Designing a binder against the copper chaperone CopZ

Our target is the copper chaperone CopZ from Clostridia, and the sequence may be one domain of it: MVKVIFSVSGMSCEHCKNAVEKALNKLEGVQTVQVDLQLGEVAISYDENIVTREKLINTITETGYSVI
The binder we start from is a 93-residue miniprotein: DPVLDRLYRQFLRLVRERKLSKEELRLAAVRIGGRMRQYEHREIQRFRRRLQRQNGGRLSARQERELDRFAGEIFDAASDYIEEMNAMVRNYQ

The predicted pose of the binder on its target:
Amino acid sequence: MVKVIFSVSGMSCEHCKNAVEKALNKLEGVQTVQVDLQLGEVAISYDENIVTREKLINTITETGYSVI
Amino acid sequence: DPVLDRLYRQFLRLVRERKLSKEELRLAAVRIGGRMRQYEHREIQRFRRRLQRQNGGRLSARQERELDRFAGEIFDAASDYIEEMNAMVRNYQ
Repeated sequence: MVKVIFSVSGMSCEHCKNAVEKALNKLEGVQTVQVDLQLGEVAISYDENIVTREKLINTITETGYSVI
Repeated sequence: DPVLDRLYRQFLRLVRERKLSKEELRLAAVRIGGRMRQYEHREIQRFRRRLQRQNGGRLSARQERELDRFAGEIFDAASDYIEEMNAMVRNYQ
């Protein structure tokens, strides 16, 4: 298990947080997801043997939010 | 609604023209989806400021619920378009 923190722009409300969390939690290999709206950060604990960092980024951007 | 419709139609044109690769179309969906979320953000902030002016800068519990309803409605509208665009990317040949 490894942990990554992404800086994510455009998250303005609880609805945004919930959408990002839901999308990431659907991925096999994702253990925990924490979204901090104040900091604009998404912290993810995941199994790097099951899911890639690139897949995490693409999942976030497909919800309409930018990974910085 | 009219702003989201316009952005969605820009994406439809790209799909119909068939000049982009699938990856290029995916990136276009990301960019246009991002513009939809930027519009959503601005509208939520505009609505919040209007409510704040009614109460001298604070929101009542009733106004917080009203803001949340508005935010949810525009969020859902943008999400519906984004989901449609993502589906078109998946089906693109």
Every structure and outcome here is computed rather than measured, so experiments might show something different.

The first round applies four mutations to the starting design: glutamate 40 to glutamine, aspartate 68 to leucine, alanine 71 to lysine and phenylalanine 75 to isoleucine. Together they seem to diminish predicted affinity, and by a large margin, so the start remains the running best. There, on binder helix 3, Asp68 hydrogen-bonds to the target's His15 through both backbone and side chain, while Phe75 lies against target residues His15, Cys16 and Ala19. Glu40 and Ala71 make only slight contact. The model can't place the variant with confidence. Leucine can't replace aspartate's charge or hydrogen bonding, which may contribute, but the four effects can't be separated.

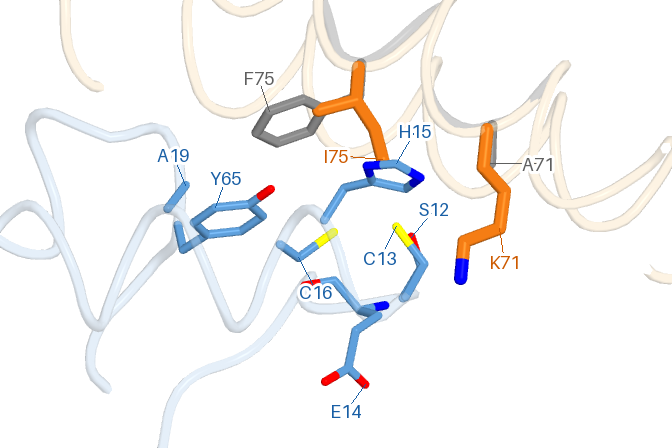
Phenylalanine 75 to isoleucine and alanine 71 to lysine, laid onto the earlier design's pose near the target's His15, Cys16 and Ala19, with old side chains gray, new ones orange and target residues blue. Here and below, any dashes link polar atoms that lie close in one sampled model; the text follows the consensus of the predictions, so the two can differ.

Next comes a single mutation, asparagine 86 to histidine, near the end of binder helix 3. The predicted binding outcome, with the running best as the point of comparison, is a wash, and the start carries on. Asn86 hydrogen-bonds to the backbone of the target's Glu62. His86 keeps that bond and adds packing against Glu62, while the binder's Arg26 gains a salt bridge to the same residue. Both side chains are polar, which probably explains why the swap is tolerated; the extra contacts bring no predicted gain.

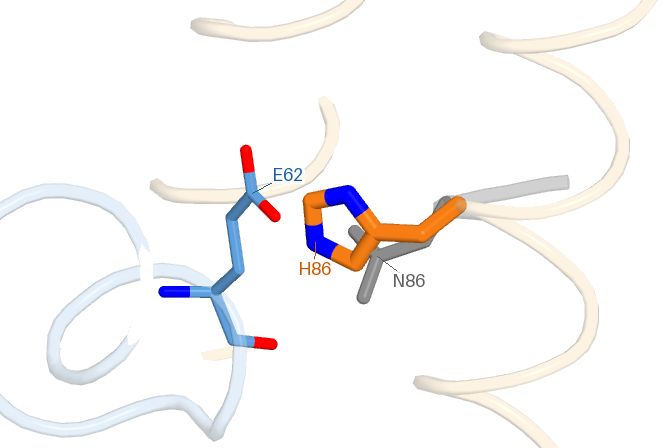
Asparagine 86 to histidine, beside the target's Glu62.

Now we turn to binder helix 2, with glycine 34 to histidine. The thing to know about this mutation is that it is predicted to leave the interaction with the target alone, so the running best stays put. Gly34 only grazes the target's Gly64. His34 reaches a hydrogen bond with the target's Ser66, and the binder's Ile82 now packs against Thr63. Perhaps a polar contact at this edge is simply worth little.

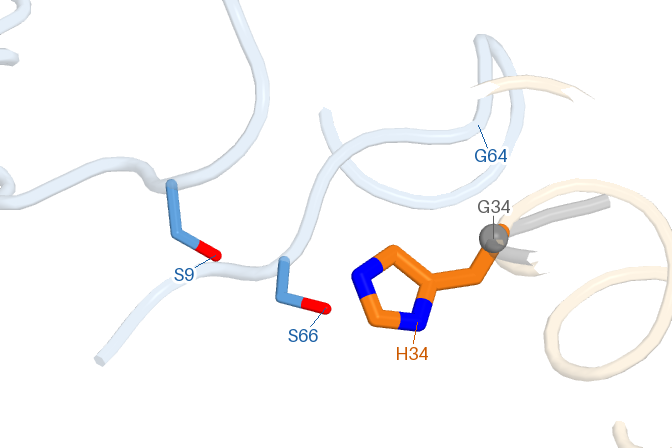
Glycine 34 to histidine, with the target's Ser9, Gly64 and Ser66.

One position earlier, we try glycine 33 to alanine. Modeling suggests that, upon this mutation, the binder retains its affinity for the target, and we keep the start. Both Gly33 and Ala33 lightly touch the target's Gly64. Alanine adds just one small nonpolar group, so a small effect is no surprise.

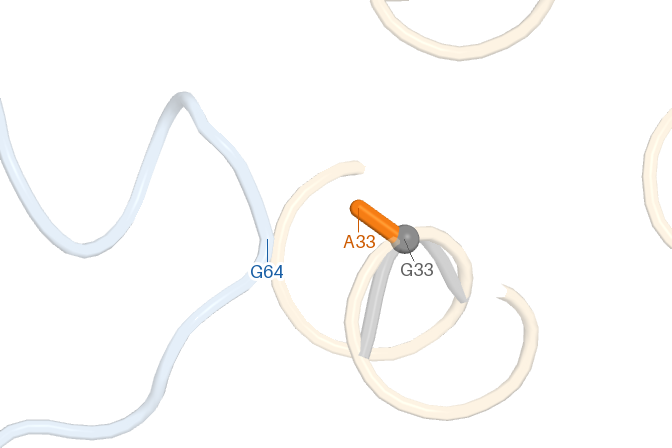
Glycine 33 to alanine, beside the target's Gly64.

Back on helix 3, the next round tests aspartate 68 to threonine by itself. This mutation weakens predicted binding to the target, a plain loss, and is set aside. Asp68 is the residue holding the target's His15 through backbone and side chain; with Thr68, the model finds no pose it trusts. Threonine is polar but uncharged, so the likely problem is the missing negative charge beside a histidine.

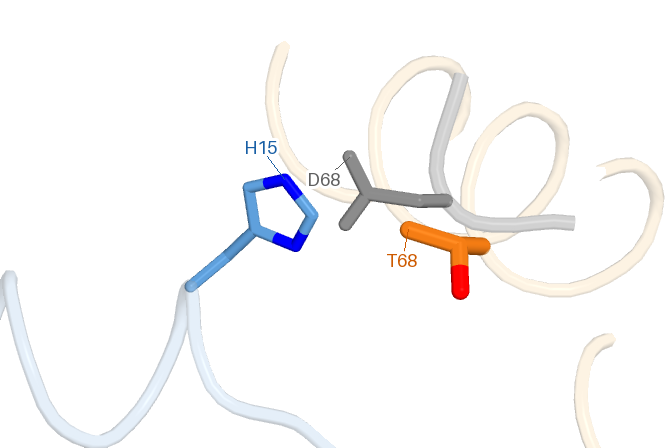
Aspartate 68 to threonine, beside the target's His15.

This round combines two mutations we have met: glycine 34 to histidine and asparagine 86 to histidine. The pair seems to leave predicted affinity intact, and the start is still the running best. His34 hydrogen-bonds to and packs against the target's Ser66. His86 packs on the target's Glu62 but loses the hydrogen bond Asn86 made to its backbone, while the binder's Arg26 again forms a salt bridge with Glu62. The gains and the loss may roughly cancel.

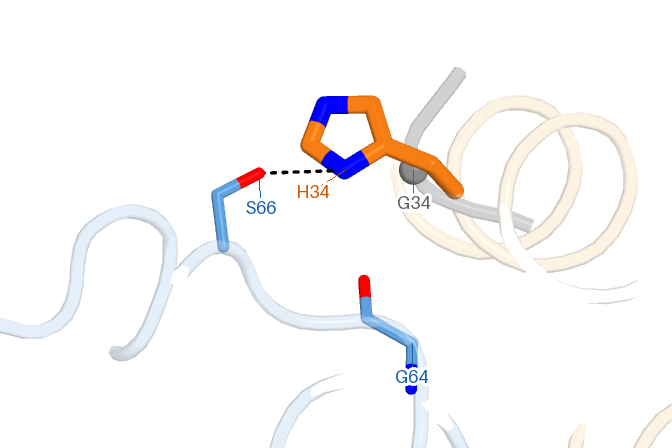
Glycine 34 to histidine, beside the target's Gly64 and Ser66.

Two more helix 2 mutations follow: arginine 37 to methionine and glutamate 40 to valine. Their predicted binding outcome, with the running best as the point of comparison, is a plain loss, and neither is kept. Arg37 hydrogen-bonds to the backbone of the target's Thr63 and packs along Gly64 and Tyr65; Glu40 brushes Ser12, Cys16 and Tyr65. No reliable pose emerges for the variant. Methionine can fill space but can't supply arginine's charge or hydrogen bonds, a plausible cause, though valine 40 may share the blame.

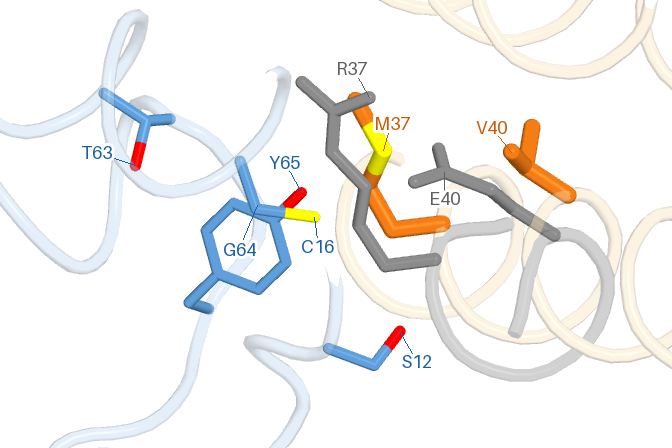
Arginine 37 to methionine and glutamate 40 to valine, near the target's Ser12, Thr63, Gly64 and Tyr65.

The next round spreads four mutations across both helices: histidine 41 to serine, isoleucine 44 to alanine, glycine 72 to serine and isoleucine 82 to threonine. The thing to know about this set is that it is predicted to weaken the interaction with the target severely, so the start survives again. His41 packs against the target's Ser12. Ile44 skims Ser12 and Cys13, Gly72 skims His15, and Ile82 skims Glu62, Thr63 and Gly64. The variant has no dependable pose. Three of the four changes shrink a side chain, so lost contact surface may matter, but no single mutation can be blamed.

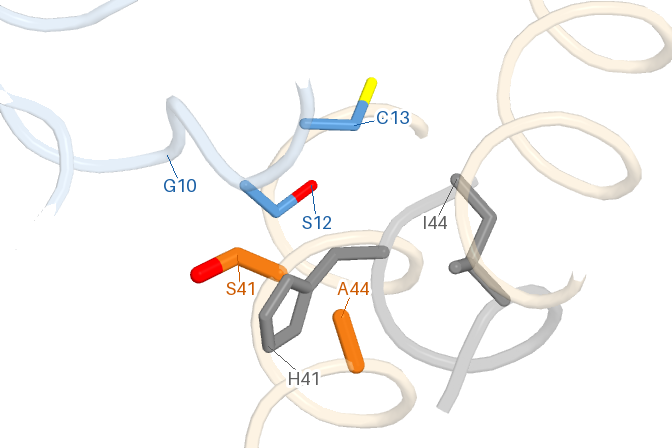
Histidine 41 to serine and isoleucine 44 to alanine, near the target's Gly10, Ser12 and Cys13.

We return to helix 3 with phenylalanine 75 to valine. Modeling suggests that, upon this mutation, the binder gains a great deal of affinity for the target, and valine 75 is carried forward in a new running best. Val75 still packs on the target's His15 and Cys16, giving up Ala19. Elsewhere, the binder's Arg26 forms a salt bridge with Glu62, Val30 packs on Glu62, and Glu40 hydrogen-bonds to Tyr65. A smaller nonpolar side chain may let the rest of the interface settle better. Arg26's salt bridge alone is a poor explanation, since it appeared earlier without any gain.

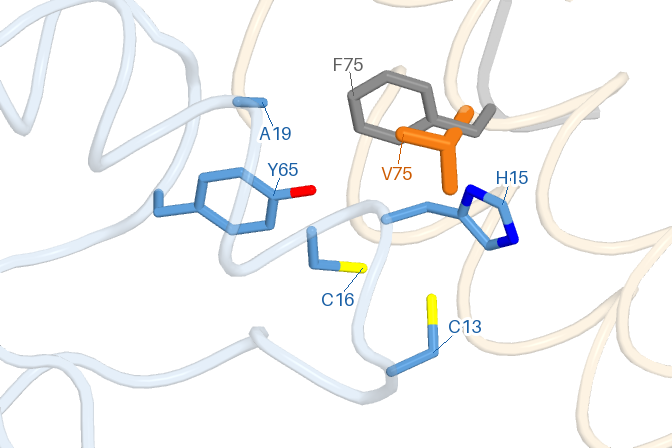
Phenylalanine 75 to valine, near the target's His15, Cys16 and Ala19.

Onto that design go two familiar mutations, glycine 33 to alanine and asparagine 86 to histidine. The pair strengthens predicted binding to the target, a plain gain, and both join the running best. Ala33 now grazes the target's Glu62, Thr63 and Gly64. His86 holds its hydrogen bond to Glu62's backbone and also packs on that residue. Each mutation was neutral alone in the starting design, so the benefit may depend on the pairing or on valine 75; this round can't say which.

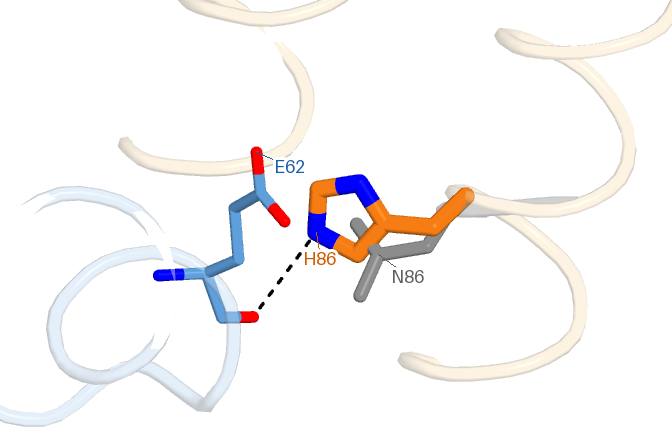
Asparagine 86 to histidine, beside the target's Glu62.

Next up are arginine 37 to glutamine and glutamate 83 to isoleucine. Together they seem to diminish predicted affinity greatly, and the running best is unchanged. Arg37 hydrogen-bonds to Thr63's backbone and to Tyr65 on the target, and packs on Gly64 and Tyr65. Glu83, on helix 3, lightly touches the target's Lys22. The model offers no trustworthy pose for the variant. Both mutations remove a charge, which probably hurts, but their shares are unknown.

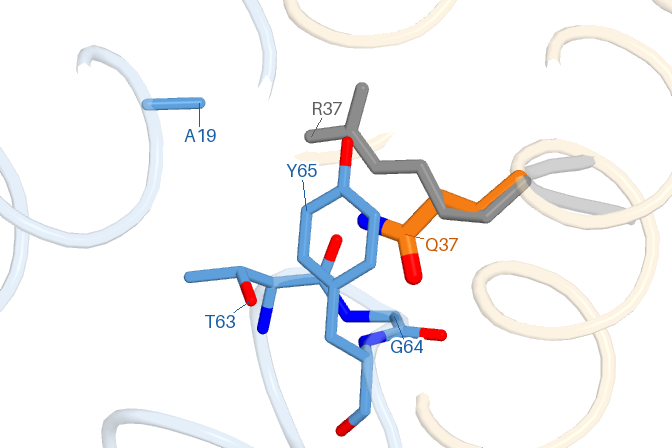
Arginine 37 to glutamine, laid onto the earlier design's pose near the target's Thr63, Gly64 and Tyr65.

A single mutation follows, glycine 72 to threonine. The predicted binding outcome, with the running best as the point of comparison, is a large loss, and glycine stays. Gly72 barely meets the target's His15, whereas Thr72 both hydrogen-bonds to it and packs on it. Yet the backbone hydrogen bond from the binder's Asp68 to His15 disappears. The likeliest reading is that threonine's added bulk disturbs a better contact next door.

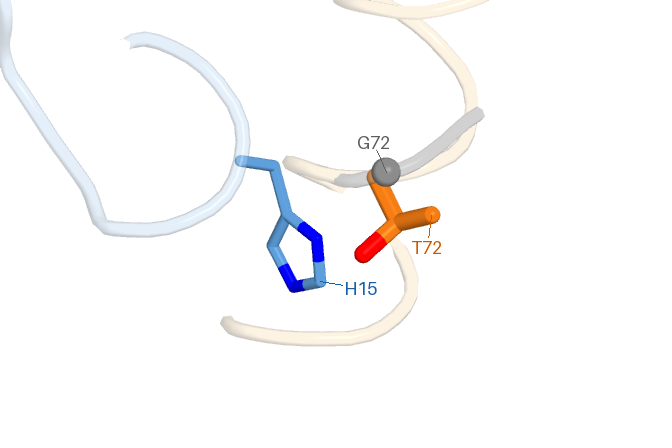
Glycine 72 to threonine, beside the target's His15.

This round takes alanine 33 back to glycine and changes aspartate 68 to glutamate. The thing to know about the pair is that it is predicted to weaken the interaction with the target, plainly though not drastically, so neither is adopted. Gly33 touches only the target's Gly64. Glu68 keeps the backbone hydrogen bond to His15 but swaps the side-chain one for packing. Glutamate has the same charge in a longer side chain, so length may matter here, though the change at 33 clouds the picture.

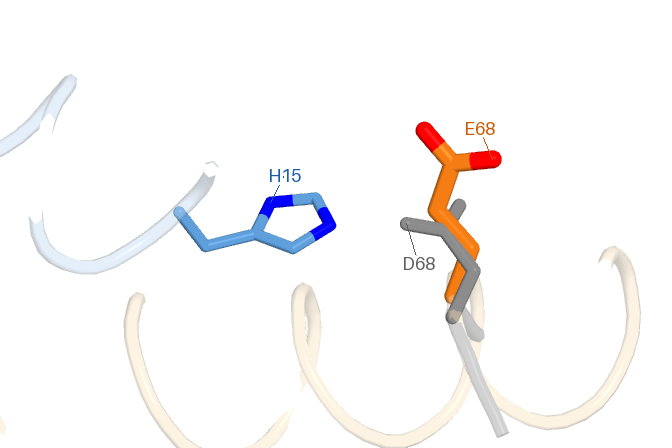
Aspartate 68 to glutamate, beside the target's His15.

Position 34 comes up again, this time as glycine 34 to glutamate. Modeling suggests that, upon this mutation, the binder retains its affinity for the target, and the running best keeps its glycine. Glu34 packs on the target's Gly64 and hydrogen-bonds to Ser66, where Gly34 makes only faint contact. As with histidine earlier, a polar side chain fits here without a predicted payoff.

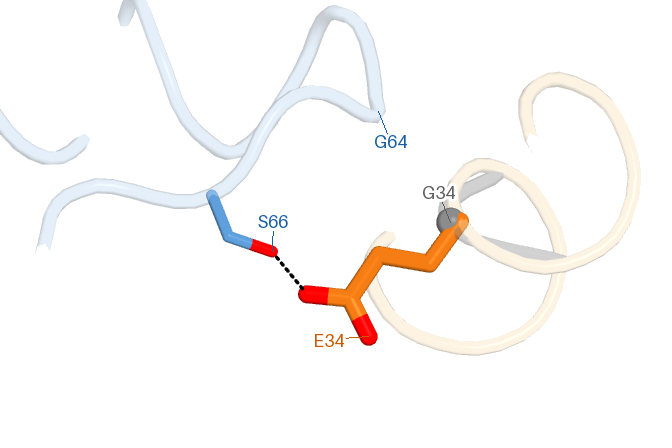
Glycine 34 to glutamate, beside the target's Gly64 and Ser66.

Now four mutations arrive together: glycine 34 to histidine, glutamate 40 to glutamine, arginine 48 to lysine and arginine 62 to glutamate. The set strengthens predicted binding to the target, a plain gain, and all four are carried forward. His34 lightly touches the target's Gly64 and Ser66, and Gln40 preserves the hydrogen bond to Tyr65. Positions 48 and 62 have no steady target contact before or after. Meanwhile Arg37 loses its hydrogen bond to Tyr65, His41 its packing on Ser12, and Val75 its packing on Cys16. The contacts don't explain this gain, and no one mutation can claim it.

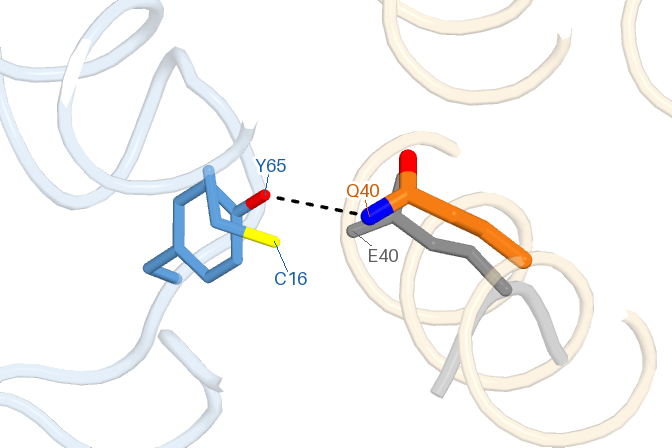
Glutamate 40 to glutamine, near the target's Cys16 and Tyr65.

Another set of four follows: alanine 33 to glutamine, histidine 34 to aspartate, isoleucine 82 to phenylalanine and glutamate 83 to methionine. Together they seem to diminish predicted affinity sharply, and none is kept. Ala33 and His34 make light contacts, Ile82 packs on the target's Thr63, and Glu83 forms a salt bridge with Lys22. The variant's pose can't be trusted. Methionine can't maintain that salt bridge, a likely part of the loss, but the other three changes are tangled up with it.

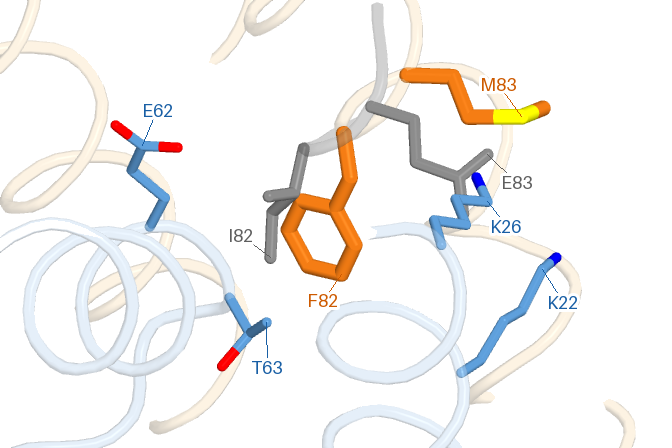
Isoleucine 82 to phenylalanine and glutamate 83 to methionine, laid onto the earlier design's pose near the target's Lys22, Glu62 and Thr63.

That leaves the design from the round before as the overall best, predicted to be far better than the start. It carries alanine 33, histidine 34, glutamine 40, lysine 48, glutamate 62, valine 75 and histidine 86.
The final sequence: DPVLDRLYRQFLRLVRERKLSKEELRLAAVRIAHRMRQYQHREIQRFKRRLQRQNGGRLSAEQERELDRFAGEIVDAASDYIEEMHAMVRNYQ

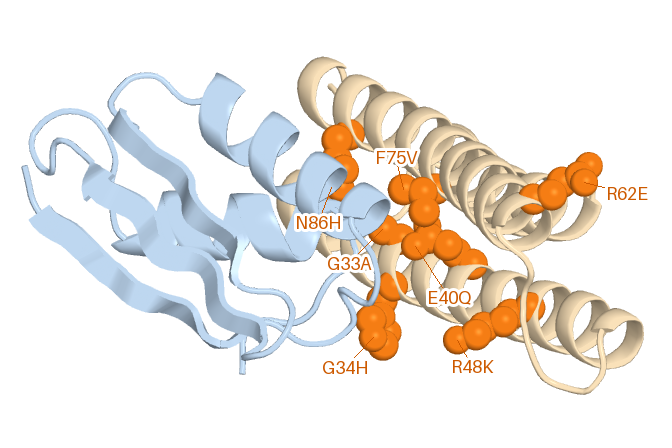
The whole final complex, with the target pale blue, the binder pale orange and the side chains that differ from the start shown as orange spheres.

So what does this target want from a binder? At His15, the predictions favor aspartate at binder position 68: threonine alone loses, and leucine and glutamate lose in company. Beside it, keep glycine at 72, since threonine alone is costly and serine appears only in a losing set. At 75, favor a modest nonpolar side chain. Valine clearly beats phenylalanine, while isoleucine remains unresolved because it was tried only among other changes.

Around the target's Thr63 to Tyr65, keep arginine at 37, for its charge and hydrogen bonding. Both replacements lose, though each had a partner. Position 40 accepts glutamate or glutamine, both able to hydrogen-bond to Tyr65; valine is doubtful. Near Glu62, histidine at 86 suits the improved design, and the untested Arg26 offers a matching positive charge. Glutamate at 83 pairs with Lys22, and isoleucine at 82 packs on Thr63; their replacements lose, but only in groups. Positions 33 and 34 are more forgiving: alanine fits at 33, and glycine, histidine or glutamate at 34. Above all, the predictions advise against giving up charges that face a partner on the target, or adding bulk beside Asp68.